Designing a small binder for a Thermococcus VapC toxin

How do you grip a surface that is oily in the middle and charged around the edge? This site on a Thermococcus VapC family toxin, from a type II toxin-antitoxin system, poses that problem. The target's F9, L12, F13, F28, I36 and V69 offer nonpolar surface, while its E25, E29, D57, E58 and K68 carry charges that are costly to bury unpaired. All structures and binding outcomes here come from computation, and none has been measured.

The target sequence is MIVVDASVFVDLFFEYDESRTRLAERFFEKVNGVPIFEPELFKIELVSQLVRRMKKDEAILTAESTFKVINFVETGELFELAFLIALETGCKAADSFYIATAKVTDSILVSNDKFQVKSARDFGISAFYLLKGEKVIDDITKLLGGEGMSGMGS

The 90-residue starting binder is SEVMRILERFLRSGSYSRFLIALLYIIAIGLLYLIVSRNGHHHFSEDDKKDAEELRKLLEEYANTKDKKKKRKIADKIIKLLKRVERRHQ

Co-folded model of the target and the binder:
């Protein structure tokens, strides 16, 4: 299972940097069929980014469509662990919820934020900095069992 | 519209990802509804109902097509359909 930082979805939706958008598209292609889990905070982060770039009704459409394909972990289930993660790593509040989600769902974390990735690794989560490039996607696929959609093991 | 731009890119990429295809499906259907209802007074014409059914069929065909060249042709049909609905409701 995977937890994906909101910034990867922003890169997916907005082509302000073609190489970042292509990398996000490639990532979602390769992890096809893997359940995505997110903290409820993701909803706020995504919608706040969408309304900066589109009309409110379009932002709501895009956000709610995205929420329908994601599994959310309730904030109350994450709060105590997120507090511990912040205490242990010194990460930002938002980062602690993404890392807590990865912990409780036994997921890897994928992010465009180097410090979030470092904090997750410091807490013992398998975390990947996607903007490092295509090779990171290969590493992610291998960790998830090496069975990406291209049929390794089929 | 920014949503239309997002749809055009996703559709033309020809993705096989079930996540992206599901997201695309939901966004495309939702955009049609948004276009028809945008002026505060909503009226679904017979043409709107026909276009909604055609859109569902095209999205299903897109999801089931494996050839990227064919996916792009279906993508063009979907985009033409949505632009036709948009023009009708200007």
């Amino acid at each position: 299972m995977i937890v994906v930082d909101a910034s990867v979805f922003v890169d997916l939706f907005f082509e302000y940097d073609e190489s970042r958008t292509r990398l996000a598209e490639r990532f979602f292609e390769k992890v096809n069929g893997v359940p995505i889990f997110e903290p409820e905070l993701f909803k706020i982060e995504l919608v706040s980014q969408l309304v900066r770039r589109m009309k409110k009704d379009e932002a709501i459409l895009t956000a709610e469509s995205t929420f329908k394909v994601i599994n959310f972990v309730e904030t109350g289930e994450l709060f105590e662990l997120a507090f511990l993660i912040a205490l242990e790593t010194g990460c930002k509040a938002a980062d602690s919820f993404y890392i807590a989600t990865a912990k409780v769902t036994d997921s890897i974390l994928v992010s465009n934020d180097k410090f979030q990735v470092k904090s997750a690794r410091d807490f013992g989560i398998s975390a990947f900095y996607l903007l490092k490039g295509e090779k990171v996607i290969d590493d992610i696929t291998k960790l998830l069992g090496g069975e990406g959609m291209s049929g390794m093991g089929s | 519209s920014e949503v239309m731009r997002i749809l055009e890119r996703f559709l033309r990429s020809g993705s096989y990802s079930r996540f992206l295809i599901a997201l695309l499906y939901i966004i495309a259907i939702g955009l049609l509804y948004l276009i028809v209802s945008r002026n505060g007074h909503h009226h679904f014409s017979e043409d709107d109902k026909k276009d909604a059914e055609e859109l569902r069929k095209l999205l299903e065909e897109y999801a089931n097509t494996k050839d990227k060249k064919k996916k792009r042709k279906i993508a063009d049909k979907i985009i033409k359909l949505l632009k036709r609905v948009e023009r009708r409701h200007q």

The binder meets the target with two helices and the loop between them. Each mutant is compared with the parent sequence, meaning the best design so far, and all mutations are in the binder.

Are R9N and F19Y together neutral for binding? No, they are predicted to be very detrimental, and no reliable bound structure emerges. In the parent sequence, R9 hydrogen-bonds to the backbone of target L12 and F13 and forms a salt bridge with target E25, while F19 nestles among target F9, F28, I36 and V69. Asparagine lacks arginine's reach and charge, and tyrosine brings a hydroxyl into oily surroundings, so either could be responsible.

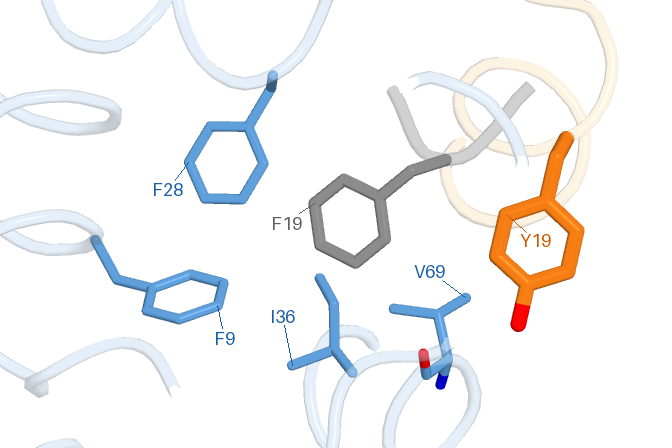
F19Y, laid onto the earlier design's pose, with target F9, F28, I36 and V69; in close-ups the old side chain is gray, the new one orange and the target blue. Dashes in these pictures mark polar contacts in a single prediction; the text goes by what most predictions agree on, which may be fewer bonds.

If the parent sequence acquires S17D and F19L, which way does binding move? Downward, the prediction says. The loop's S17 hydrogen-bonds to the backbone of target F28, whereas aspartate loses that bond and sets a negative charge beside target E29. Leucine at 19 no longer reaches target F9, suggesting that it underfills the pocket.

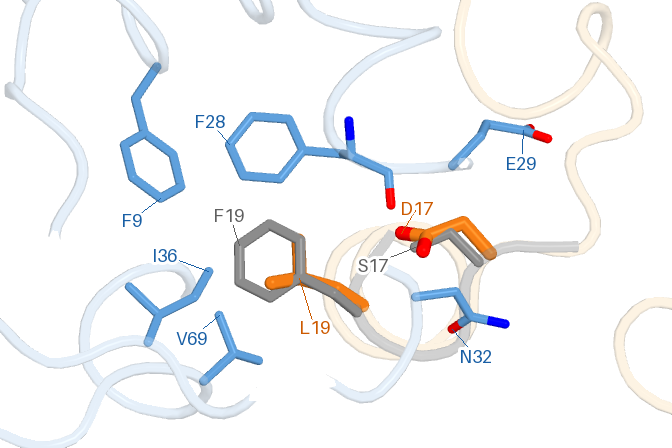
F19L and S17D with target F9, F28, E29, N32, I36 and V69.

Do G30L and R38K hurt binding? Yes, they are predicted to. Leucine at 30 gains contact with target L61, which glycine only grazes. But R38 forms salt bridges with target D57 and E58, and lysine finds no lasting partner. Charge alone may not replace arginine's long, forked side chain.

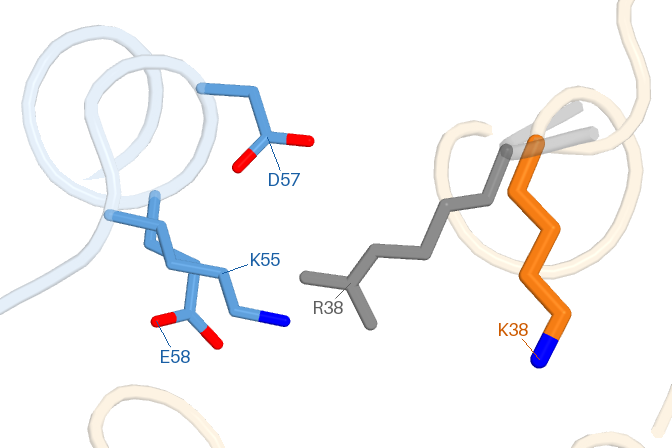
R38K with target K55, D57 and E58.

Would L20Y with A22Y make the binder bind any differently? Yes, far more weakly in the prediction, with no dependable placement on the target. In the second helix, L20 rests on target L12 and F28, and A22 just brushes target V69. Both positions gain a bulky ring and a hydroxyl, and this mutant alone cannot separate their effects.

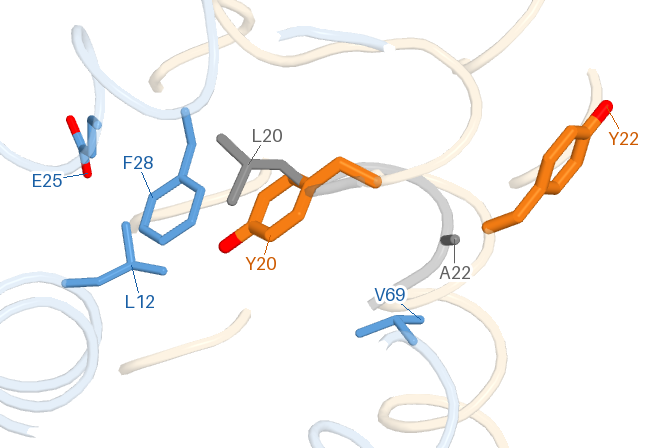
L20Y and A22Y, laid onto the earlier design's pose, with target L12, E25, F28 and V69.

Is the pairing of E2S and I27L neutral? No, it is predicted to be beneficial. Serine at 2 gives up glutamate's contact with target F14, keeps target M54 and gains a backbone hydrogen bond to target E58. Removing a negative charge near that acid may help. Leucine at 27 keeps isoleucine's contact with target S65 and adds target L61, which binder V3 now touches too. Both mutations enter the parent sequence.

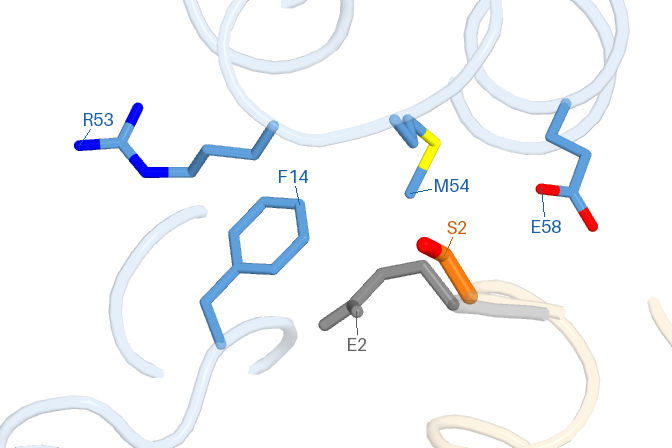
E2S with target F14, R53, M54 and E58.

Suppose we add Y16L and L27Q: where does binding go? Most likely down, according to the model. Either residue at 16 only skims target E29 and N32. Glutamine at 27 trades leucine's packing against target L61 and S65 for a hydrogen bond to target T62, which may be poor compensation for lost nonpolar contact.

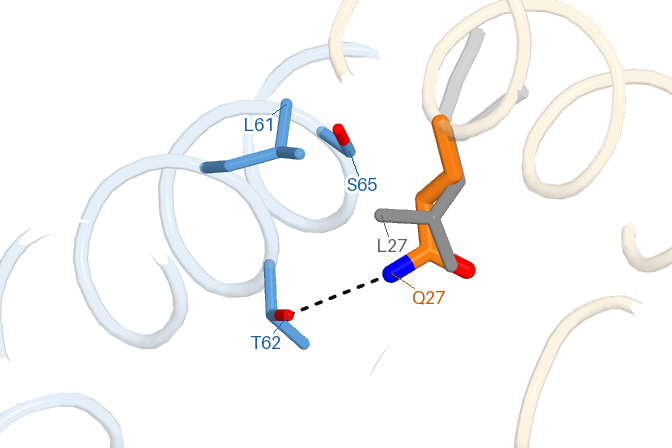
L27Q with target L61, T62 and S65.

Do V3R and L34K harm binding? Yes, severely in the prediction, which yields no trustworthy complex. In the parent sequence, V3 lies against target E58 and L61, and L34 against target D57. Positive charges near those acids look attractive, but long charged side chains may fit badly where compact nonpolar ones sit.

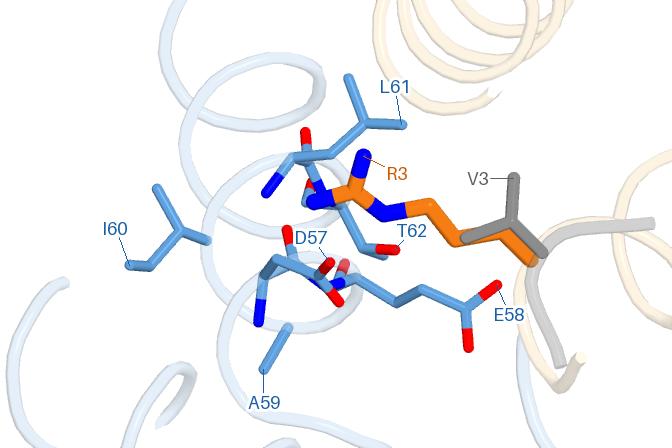
V3R, laid onto the earlier design's pose, with target D57, E58, A59, I60, L61 and T62.

Would a mutant with F19W and L34N bind differently from the parent sequence? Yes, it is expected to bind more weakly. Tryptophan keeps all of F19's partners, adds target L12 and hydrogen-bonds to the backbone of target V69. However, binder L20 loses target L12 and F28, perhaps displaced by the larger ring, and asparagine at 34 hardly reaches target D57, on which leucine rests.

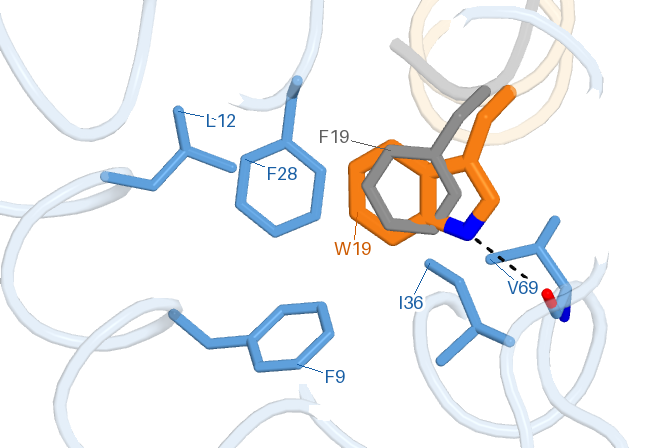
F19W with target F9, L12, F28, I36 and V69.

Are L20F and I26Q a neutral change? No, modelled binding improves. Phenylalanine at 20 keeps target L12 and F28 and extends to target E25 and E29, while binder F19 gains target L12. Glutamine at 26 preserves isoleucine's contacts with target S65 and K68 and adds a hydrogen bond to that lysine. Broader packing and a matched polar partner could both contribute, although binder L27 loses target L61. Both mutations join the parent sequence.

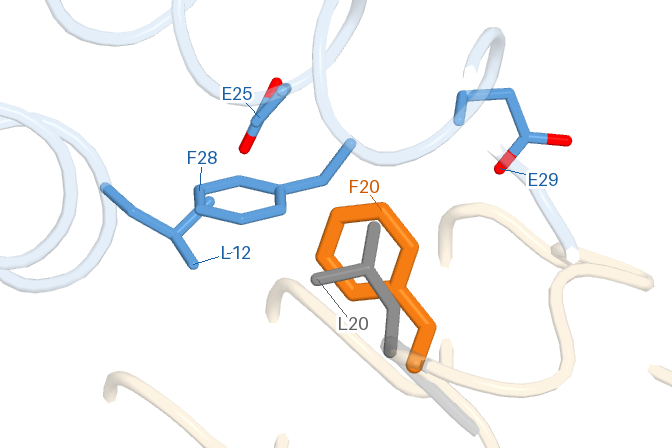
L20F with target L12, E25, F28 and E29.

Given F10L and A22Y, which direction does binding take? Probably neither, as the prediction stays about flat. Leucine at 10 leaves F10's partners, target L12 and F13, for target E25, while tyrosine at 22 settles on target K68 and V69. A gain may offset a loss, and the parent sequence stays. Since A22Y is tolerated here, the hydroxyl of L20Y becomes the likelier culprit in the earlier pairing, though the parent has changed since.

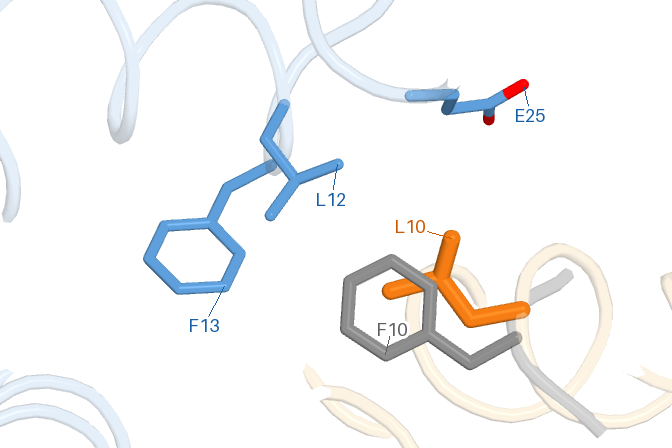
F10L with target L12, F13 and E25.

Do V3I and A22I hurt? No, predicted binding is essentially unchanged, and neither is kept. Isoleucine at 3 touches target E58 and L61 as valine does, but binder positions 2 and 3 lose their backbone hydrogen bonds to target E58. Isoleucine at 22 makes firmer contact with target V69 than alanine, with no net benefit for the pair.

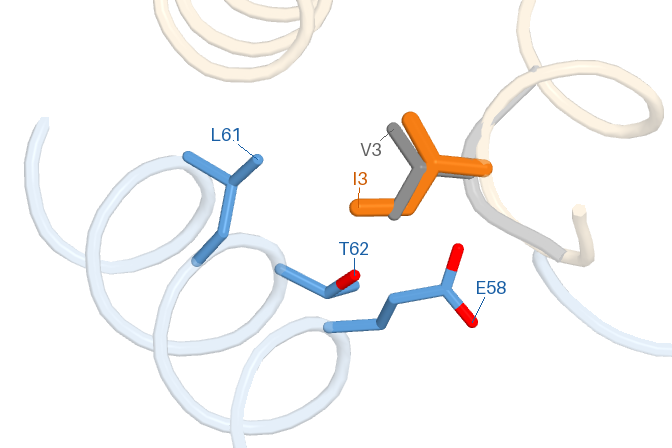
V3I with target E58, L61 and T62.

Would F10A and R38F leave binding any different? Yes, the model makes it much weaker. Alanine cannot reach target L12 and F13 as F10 does, and phenylalanine at 38 loses the salt bridge to target D57 without finding another partner. The binder seems to loosen at two separate places.

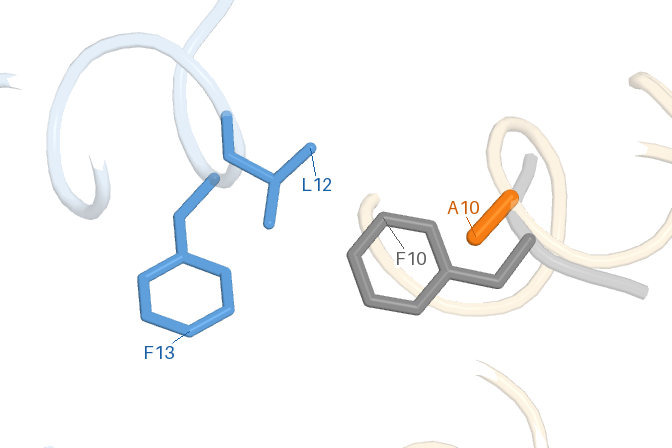
F10A with target L12 and F13.

Is R18K with L27K neutral? No, it is predicted to be highly detrimental. Position 18 keeps its backbone hydrogen bond to target N32. Lysine at 27, replacing a leucine that rests on target T62 and S65, touches target F13 and hydrogen-bonds to target T62, S65 and T66. Those bonds may not repay the cost of burying a charge with no acidic partner.

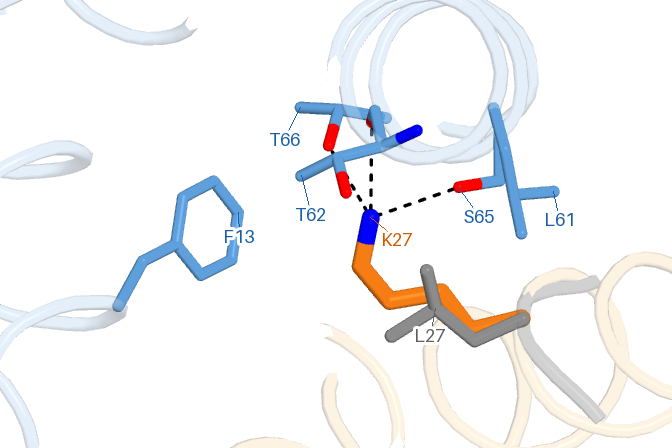
L27K with target F13, L61, T62, S65 and T66.

Where would binding head with L23A and L31M? Downward, by the computed result. L23 spans target F13 and S65, but alanine reaches only the serine, probably leaving a gap over the aromatic ring. Methionine at 31 picks up target E58, where leucine only grazes target L61, but binder S1 loses its hydrogen bond to that glutamate.

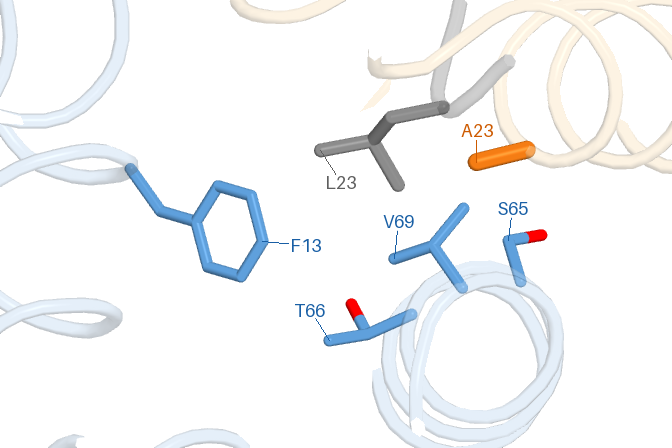
L23A with target F13, S65, T66 and V69.

Do F10A and L31A impair binding? Yes, the prediction is weaker. Position 31 stays at the fringe of target L61 with either side chain, while alanine at 10 again loses target L12 and F13. That shared loss points toward position 10, although F10A is never tested alone.

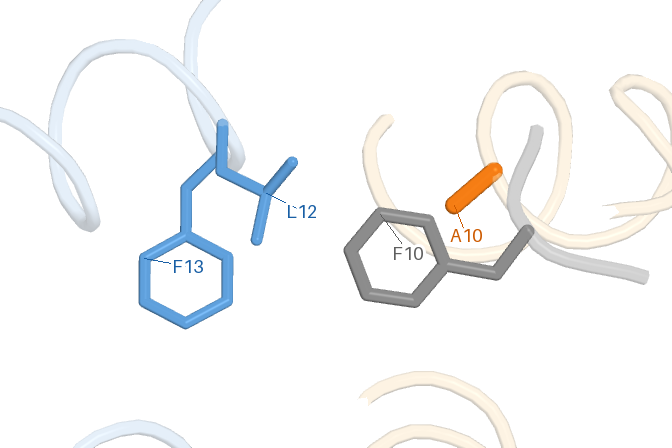
F10A with target L12 and F13.

Would S17L and F19I change how the binder binds? Yes, it is predicted to bind far more weakly. Leucine at 17 keeps serine's contact with target E29 but loses target N32, and binder S15 loses its hydrogen bond to target E29. Isoleucine at 19 holds target F28 and V69 but lets go of target F9, L12 and I36, presumably because it cannot reach as deep as the ring.

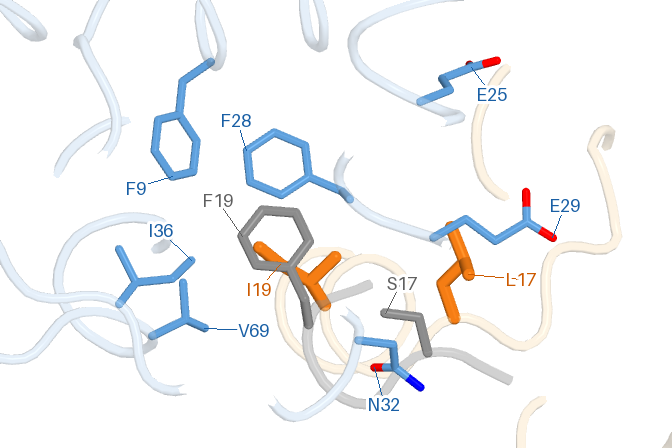
F19I and S17L with target F9, E25, F28, E29, N32, I36 and V69.

The best design therefore carries E2S, L20F, I26Q and I27L. It has a confidently modelled interface and is predicted to bind better than the starting binder.

Its sequence is SSVMRILERFLRSGSYSRFFIALLYQLAIGLLYLIVSRNGHHHFSEDDKKDAEELRKLLEEYANTKDKKKKRKIADKIIKLLKRVERRHQ

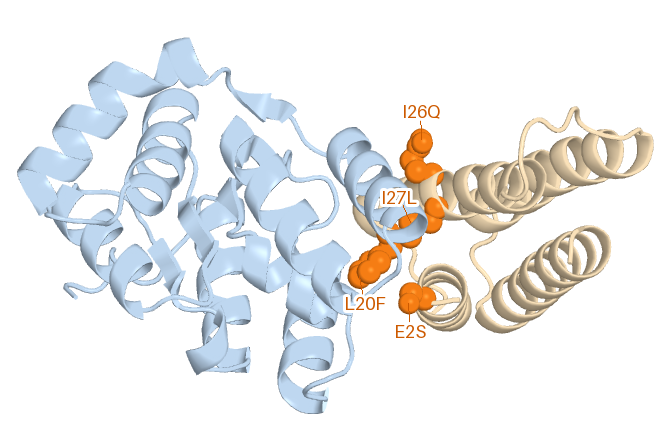
The whole final complex, with the target pale blue, the binder pale orange and side chains that differ from the start as orange spheres.

So what does this target want? The predictions favor a nonpolar core, with binder F19 among target F9, L12, F28, I36 and V69, binder F20 beside it, and binder I6, F10 and L23 covering target F13. They favor compact nonpolar residues at binder positions 3, 27 and 34, along the target helix running from D57 to S65. Around the rim, they favor arginine at binder 9 and 38 facing target acids, serine at binder 2 and 17, and glutamine at binder 26 facing target K68. Binder position 22 appears tolerant.

Because the mutations come in pairs, each preference is an inference. With that caution, the predictions argue against replacing binder F19, adding a hydroxyl at 20, shrinking 10 or 23 to alanine, or putting polar or charged side chains at 3, 27 and 34, even where they offer new hydrogen bonds.